User: The target is the putative uridine kinase C227.14 from Schizosaccharomyces pombe.

Target sequence: MALQVDAPDVSSYDELYNRAVELLKHQQRVLIGLAGGPGSGKSTLCAILAKAWNERFGSEIVKIIPMDGFHYSLEELDRFDNPEKARALRGAEWTFDADLFYSLVRLMKKITDRELYAPSFDHAIGDPVVDDICVEPKNRILIFEGNYLLLNKPPWSDACKLYDIKAYLPVEHSVARARVAHRHLVSGLCATEEEAIERTDRNDMINLTFVEKNMVTPDIVLQQLRLKTVKTSSL

Starting nanobody, numbered sequentially along the chain: QWQLVESGGGLVQAGGSLRLSCTASGFTFSRYYMGWYRQTAGNEREWVAFITWGGKTTYADSVKGRFTISRDNAKNTVYLQMNSLKPEDTAVYYCAAIYDEGYFDYWGQGTPVTVSS

Computed backbone of the complex, before any changes:
């Protein structure tokens, strides 16, 4: 099956761009909620799109706000009823500060004439960094990206009402499983391939299935990247 | 329920200084953007300054270099230090928190500031 995955088909990326540019004719800021489960490659796709669109527009019009920065900190997880479980299942929907996320989406939708800040996530420390991402008035397109952006559960679903465009990046489960297990091994989270696969199945694949079964209908379904064979986009 | 109480307003001569305080109660303060707004009669509220939960600050152009916003999360208090005051700064000053529903979810009752020439 060498159809859309093997072909240079970027029509969904062009559709997303064209919708965003059309909205910019009528509003100062455009919010894109870009969801994809663990292993979907959403962070890579967003970085590629932002680079391409900023070049095409001739300015830093796009800013990416990853959901990663909205993890509860490890200190906060240690205050949960079952801290060991909370740490072990980090990445599950309830281990993110969804209320803070929703508040910042509301803020950035409404307030476009001054600098605002969002948290990031530092993978070396393994924890959020407050105020690390600066959103400026020139950033007229904000791409929020993460696992749960289109989740049909408050307050995530309330944030969905604020996105101008809801985009989803699907991934085949076997591809996601392989990518996530490899990441766990390479990052040192898991010492062996067996441990990495078990963790992926017990946590990340459950989270992926949860997202797929509980999301609002996206406006655009994005074409998956071929990470090692992408000759057709600005990879 | 949230309450925001402003204080520190009053009458001051041009070139003078005032320090406004806003104390929050009924919630955990440290996770909210806090701000100061001001309003003159017959006009919409004008943004003055924001401060994030991490302490980053942003100011309206009209007050940059003269006003300083700060917060003390242990006391659930945000401050506005106003220096080099001008008659144009005369307004009712409001503290606001951005948390949930609406443009600014919680407002104080305001503290009047009058700058005489």
């Amino acid at each position: 099956m060498a159809l859309q995955v093997d072909a240079p088909d970027v029509s969904s990326y062009d559709e997303l761009y064209n919708r965003a540019v059309e909205l910019l004719k009528h509003q100062q800021r455009v919010l894109i909620g870009l969801a994809g489960g663990p292993g979907s490659g959403k962070s890579t796709l967003c970085a590629i799109l932002a680079k391409a669109w900023n070049e095409r527009f001739g300015s830093e019009i796009v800013k990416i706000i990853p959901m990663d920065g909205f993890h509860y900190s490890l200190e906060e997880l240690d205050r949960f009823d079952n801290p060991e479980k909370a740490r072990a299942l980090r990445g599950a929907e309830w281990t993110f500060d969804a209320d803070l996320f929703y508040s910042l989406v509301r803020l950035m939708k409404k307030i476009t004439d001054r600098e605002l800040y969002a948290p990031s996530f530092d993978h070396a420390i393994g924890d959020p960094v407050v105020d690390d991402i600066c959103v400026e008035p020139k950033n007229r397109i904000l791409i929020f990206e993460g696992n749960y952006l289109l989740l049909n559960k408050p307050p995530w679903s309330d944030a969905c009402k604020l996105y101008d465009i809801k985009a989803y990046l699907p991934v085949e489960h076997s591809v996601a499983r392989a990518r996530v297990a490899h990441r766990h091994l390479v990052s040192g989270l898991c010492a062996t391939e067996e441990e990495a696969i078990e963790r992926t199945d017990r946590n990340d694949m459950i989270n992926l299935t949860f997202v797929e079964k509980n999301m609002v209908t996206p406006d655009i379904v994005l074409q998956q990247l071929r990470l090692k064979t992408v000759k057709t986009s600005s990879l | 329920q949230w309450q925001l109480v402003e204080s520190g307003g009053g009458l001051v001569q041009a070139g003078g200084s005032l320090r406004l305080s806003c104390t929050a109660s009924g919630f955990t303060f440290s996770r909210y953007y806090m701000g100061w707004y001001r309003q003159t009669a017959g006009n919409e509220r004008e943004w003055v300054a924001f401060i994030t939960w991490g302490g980053k600050t942003t100011y309206a152009d009209s007050v940059k270099g003269r006003f300083t916003i700060s917060r003390d999360n242990a006391k659930n208090t945000v401050y506005l230090q106003m220096n080099s005051l001008k008659p144009e700064d005369t307004a009712v000053y409001y503290c606001a928190a951005i948390y949930d529903e609406g443009y600014f979810d919680y407002w104080g009752q305001g503290t009047p500031v009058t700058v005489s020439s």

What is the site like?

Model: A target helix carries L100, S103, L104, R106, L107 and K110, mixing hydrophobic side chains with positive charge. Nearby are strand residues L116 and Y117 and loop residues including D97, I111, R114, E115 and D131. All structures and binding effects here are computed from models, not measured.

User: What do R31W, F50V, K56N and E101Y do, across the binder's three CDR loops?

Model: They are predicted to be neutral. Neither this mutant nor the start can be placed reliably on the target, and the start remains the running best.

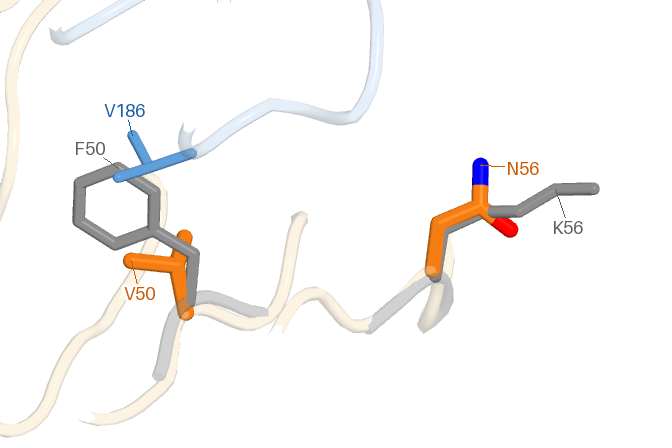
F50V and K56N with target V186, the old binder overlaid on the new pose, with old side chains gray, new ones orange and target residues blue. Only one of the repeated predictions is pictured each time, with dashes for its possible hydrogen bonds; the text goes by what most predictions agree on, which may be fewer bonds.

User: And A97K, D100E, E101S and Y103S, all in CDR3?

Model: Computed binding goes up, and all four carry forward. The loop becomes less negative, but the pose is still too uncertain for contacts to explain the gain.

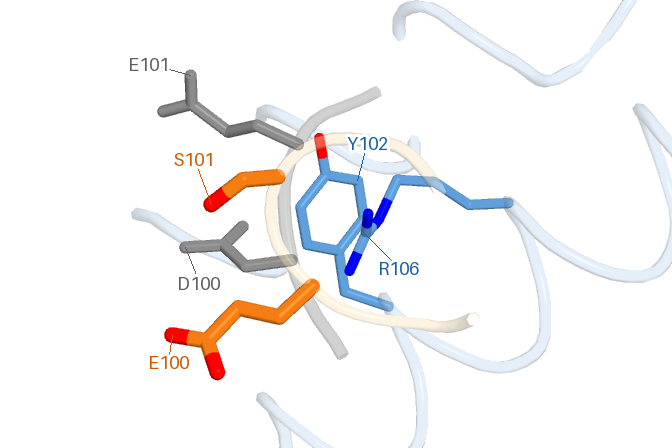
D100E and E101S with target Y102 and R106.

User: What about adding R31D, K56R and Y99Q?

Model: That is predicted to be deleterious, so they are dropped. A CDR1 charge is reversed and CDR3 loses a ring, but without a dependable pose the cause is unclear.

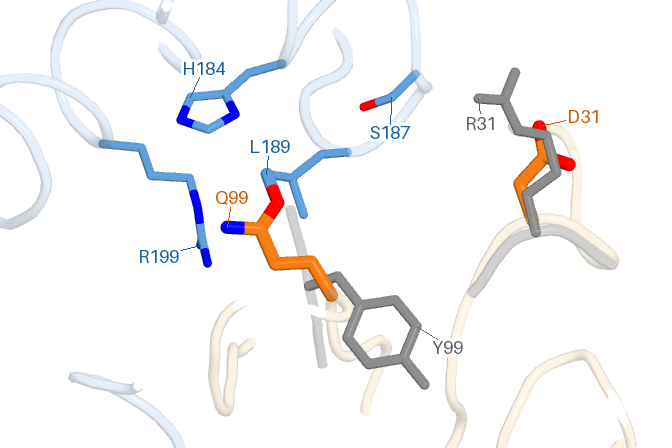
Y99Q and R31D with target H184, S187, L189 and R199, the old binder overlaid on the new pose.

User: How do Y99D, E100Y and S101E fare?

Model: Computed binding stays about level, and the running best stands. Shifting the tyrosine along CDR3 and flanking it with acids leaves the placement unresolved.

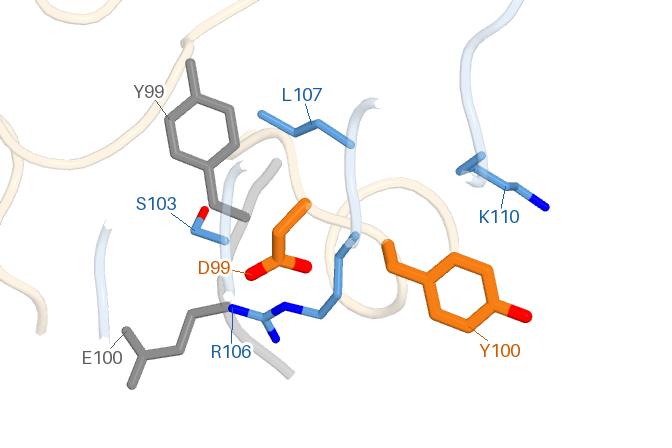
Y99D and E100Y with target S103, R106, L107 and K110.

User: R31K, T52I and Y99L?

Model: Computed binding goes down, and none is kept. The mutant preserves CDR1's charge and trades two hydroxyl-bearing side chains for aliphatic ones, with no trustworthy contacts to explain the loss.

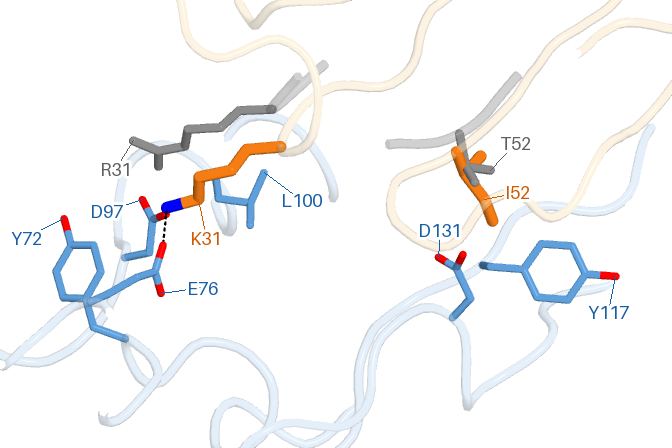
R31K and T52I with target Y72, E76, D97, L100, Y117 and D131.

User: What happens with I98L, E100D, G102S and S103G in CDR3?

Model: The modelled interface improves slightly, making this the running best. A credible pose appears, with binder L98 grazing target S103 and L107, and binder D100 grazing target R106 and K110. Binder S102 and G103 make no lasting contact. No single change can take the credit.

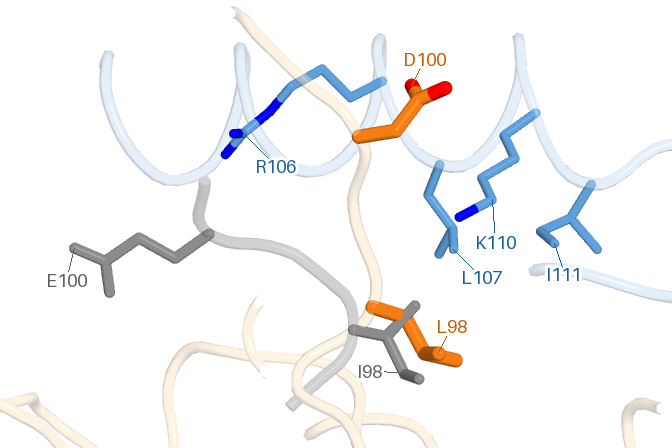
I98L and E100D with target R106, L107, K110 and I111.

User: Suppose F50Y in CDR2 comes with L98I.

Model: The modelled interface deteriorates, so both are discarded. Binder F50 rests against target R114 and L116 in the running best, whereas the mutant has no reliable pose. The added hydroxyl or isoleucine's different branching may fit poorly.

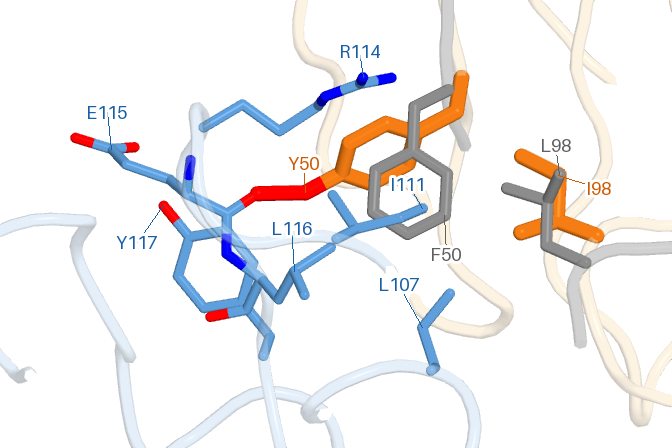
F50Y and L98I with target L107, I111, R114, E115, L116 and Y117.

User: And T58I alone, in CDR2?

Model: It is predicted to be deleterious and is not kept. Binder T58 lies against target R114, and with isoleucine the pose becomes uncertain. The smaller, polar threonine may suit this particular arrangement better.

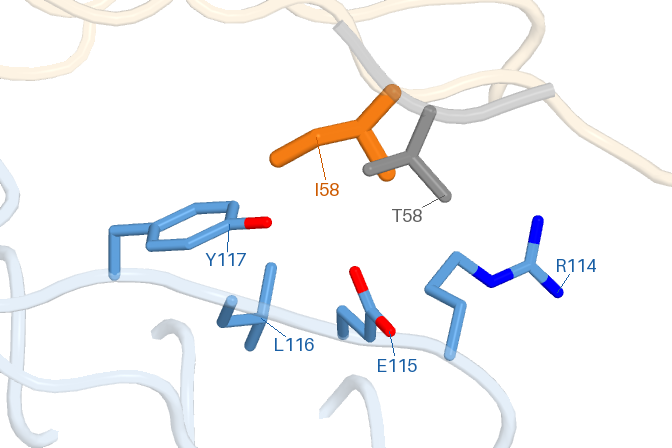
T58I with target R114, E115, L116 and Y117.

User: What does Y99W do?

Model: Computed binding hardly moves, and tyrosine stays. Binder Y99 leans on target R106, while the bulkier tryptophan leaves the placement in doubt. A bigger ring seems to offer nothing here.

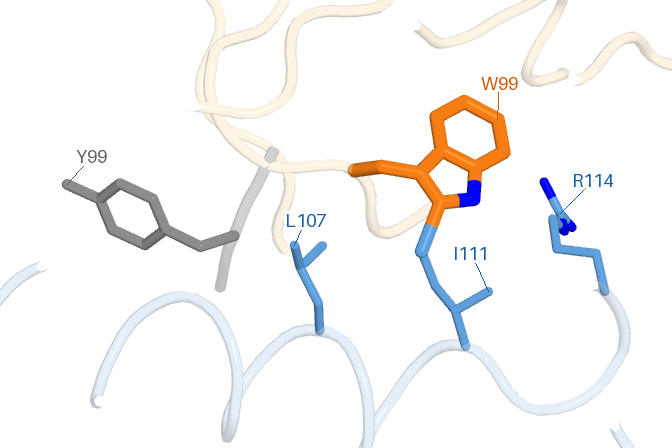
Y99W with target L107, I111 and R114, the old binder overlaid on the new pose.

User: How about T58I together with Y99P and G103D?

Model: The modelled interface improves greatly, and all three enter the running best. Binder I58 lies against target E115 and Y117, whereas threonine meets R114. Binder P99 keeps tyrosine's contact with target R106 and adds S103 and L107. Binder D103, replacing a glycine with no stable contact, forms salt bridges with target R106 and K110, and binder S102 gains a hydrogen bond to that lysine.

Plausibly, proline stiffens CDR3 against the helix while aspartate complements the helix's positive charge, though neither is tested alone. Since T58I by itself is unfavorable, it either depends on its companions or is outweighed by them.

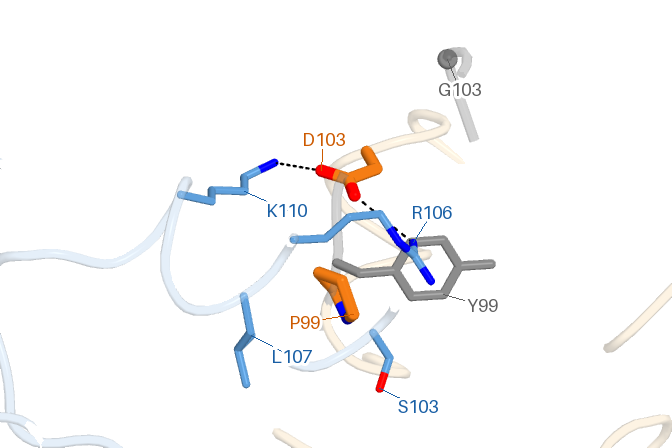
Y99P and G103D with target S103, R106, L107 and K110.

User: What follows from L98I, D100E and S102G?

Model: They are predicted to be neutral and are not carried forward. Binder E100 keeps the salt bridge to target R106 and adds a hydrogen bond to target S103, but G102 loses serine's bond to target K110. Binder I98 makes only light contacts. Elsewhere, binder R31 and Y32 gain packing while Y33 and W53 lose some, so the effects may cancel.

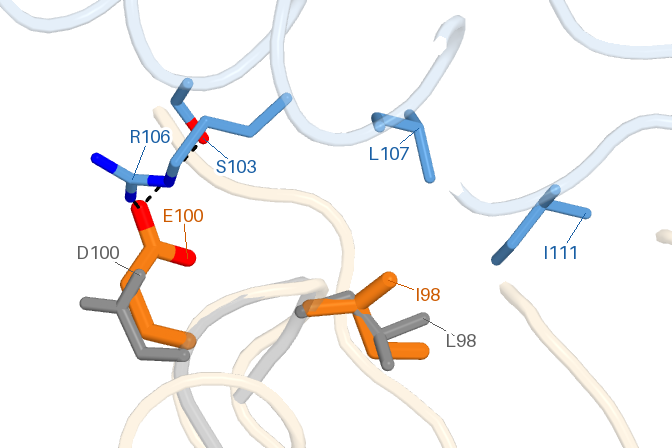
D100E and L98I with target S103, R106, L107 and I111.

User: And K97A, S101P and F104Y in CDR3?

Model: This mutant is predicted to be beneficial and becomes the running best. None of the new residues steadily touches the target, and binder F104's faint contact with target R106 disappears, so the effect is probably indirect, perhaps through loop shape.

Binder R31 now meets target L100, and binder F50 meets target L116. Binder D100 swaps its salt bridge with target R106 for a backbone hydrogen bond, while binder P99 and S102 let go of target L107 and K110, respectively.

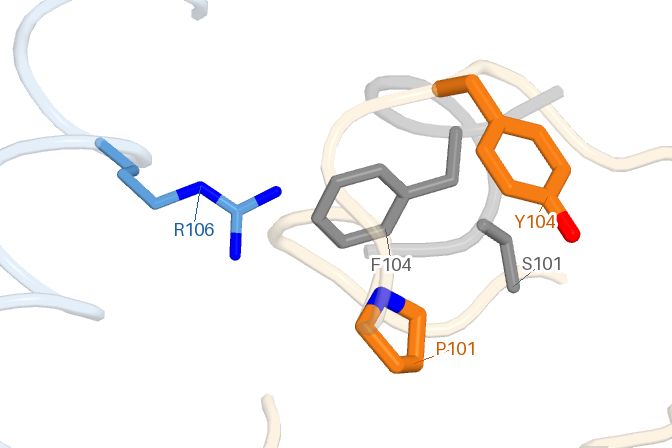
F104Y and S101P with target R106.

User: What about L98I, D100Y and S102G?

Model: Computed binding goes down, leaving the running best in place. Binder I98 brushes target L107 and I111 just as leucine does. Binder Y100 only skims target R106 and K110, lacking aspartate's backbone hydrogen bond to R106. Losing that bond and a negative charge may outweigh binder P99's regained contact with target L107.

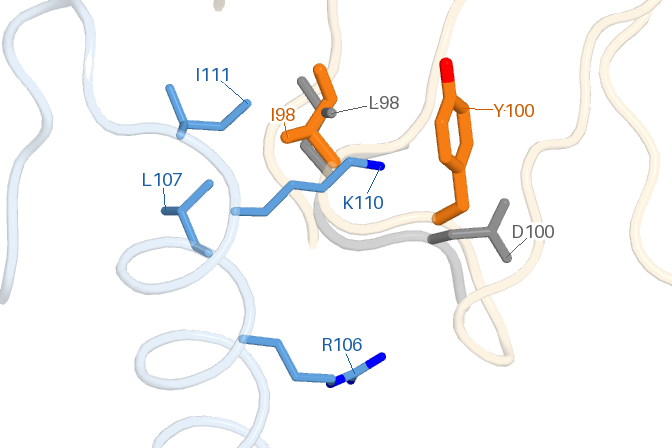
L98I and D100Y with target R106, L107, K110 and I111.

User: What does S30R do in CDR1?

Model: It is predicted to be neutral, so serine stays. Neither side chain holds a target contact, which may explain the indifference. Binder L98 settles onto target L107 and I111, while binder T52 loses its packing against target D131.

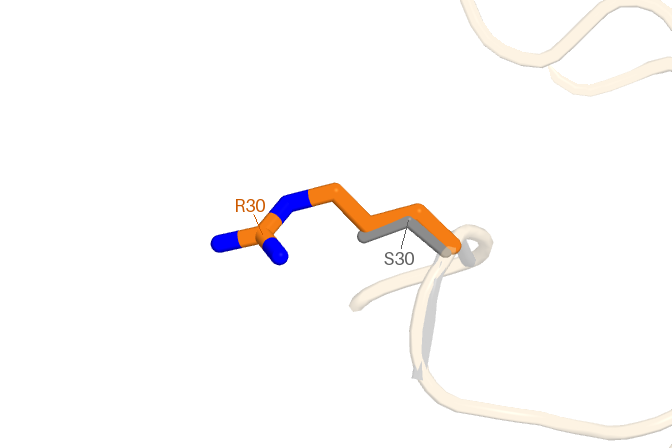
S30R, with no target residue close enough to draw.

User: How do L98F, D100E and S102G compare?

Model: The modelled interface deteriorates, and they are set aside. Binder F98 presses on target I111 where leucine only brushes it. Binder E100 adds a salt bridge to target K110, and binder G102 a backbone hydrogen bond to target R106. These added contacts do not explain the decline.

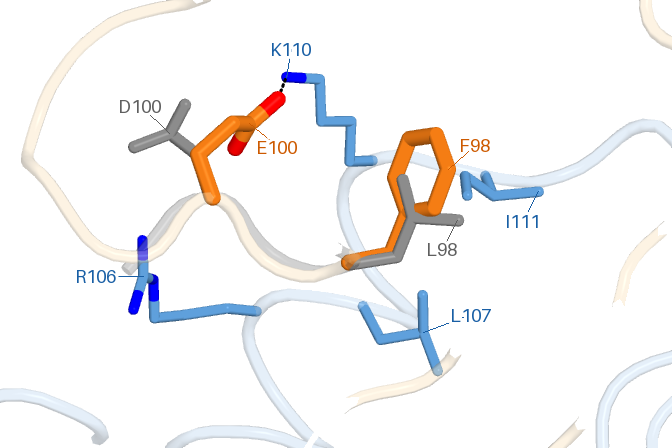
D100E and L98F with target R106, L107, K110 and I111.

User: And W53F in CDR2 with D100E?

Model: The pair is predicted to be deleterious and is not kept. Binder F53 touches target L100 and L104 as tryptophan does, though its smaller ring may cover them less well. Binder E100 gains a salt bridge to target K110 as binder D105 loses its own, suggesting that the acids compete. Binder S102 gains a backbone hydrogen bond to target R106, but binder R31 stops packing against target L100. Either change could be responsible.

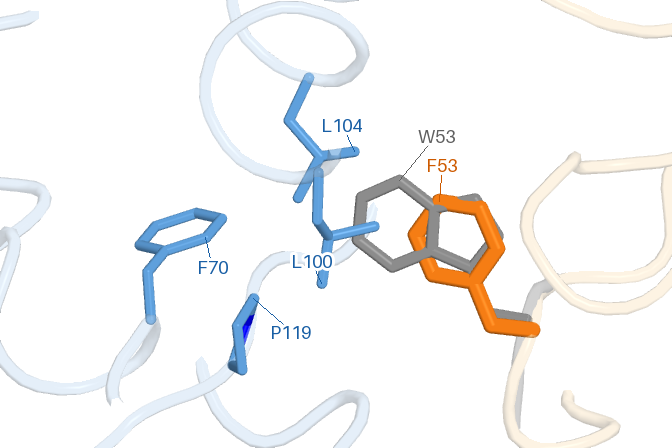
W53F with target F70, L100, L104 and P119.

User: Which design is best overall?

Model: It is the mutant that adds K97A, S101P and F104Y. Computed binding is far above the start's, and the interface is confidently modelled. Its net changes are T58I, I98L, Y99P, E101P, G102S, Y103D and F104Y.

Final sequence: QWQLVESGGGLVQAGGSLRLSCTASGFTFSRYYMGWYRQTAGNEREWVAFITWGGKTIYADSVKGRFTISRDNAKNTVYLQMNSLKPEDTAVYYCAALPDPSDYDYWGQGTPVTVSS

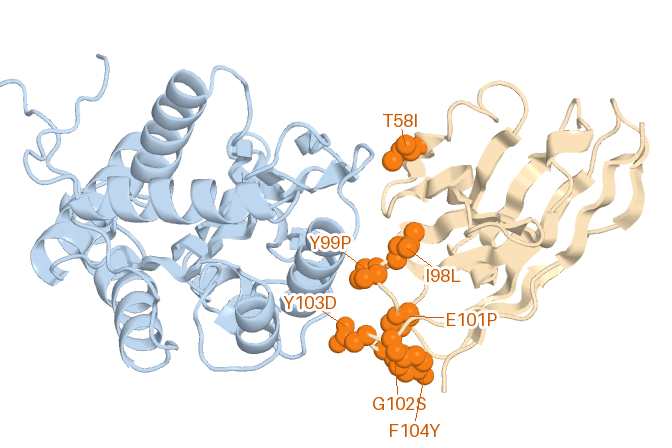
The whole final complex, target pale blue and binder pale orange, with side chains that differ from the start as orange spheres.

User: So what does this target want from a binder?

Model: The predictions favor an acidic CDR3 against the basic helix. Binder P99 sits on target S103 and R106, and binder D100 makes a backbone hydrogen bond to that arginine. Binder D103 and D105 form salt bridges with target R106 and K110, respectively.

The favored design also covers the hydrophobic patch with aromatics: binder Y33 on target L107 and L116, F50 on target I111, R114 and L116, and W53 on target L100 and L104. Around them, binder R31 pairs with target D97, W47 meets target R114, T52 and K56 engage target Y117 and D131, and I58 rests on target E115 and Y117. Most of these roles are inferred from contacts rather than isolated changes.

The predictions disfavor the combinations containing F50Y, W53F, L98F or D100Y, as well as T58I without its CDR3 companions. Extra contacts alone are no reason to keep a change, since a mutant can gain them while computed binding falls.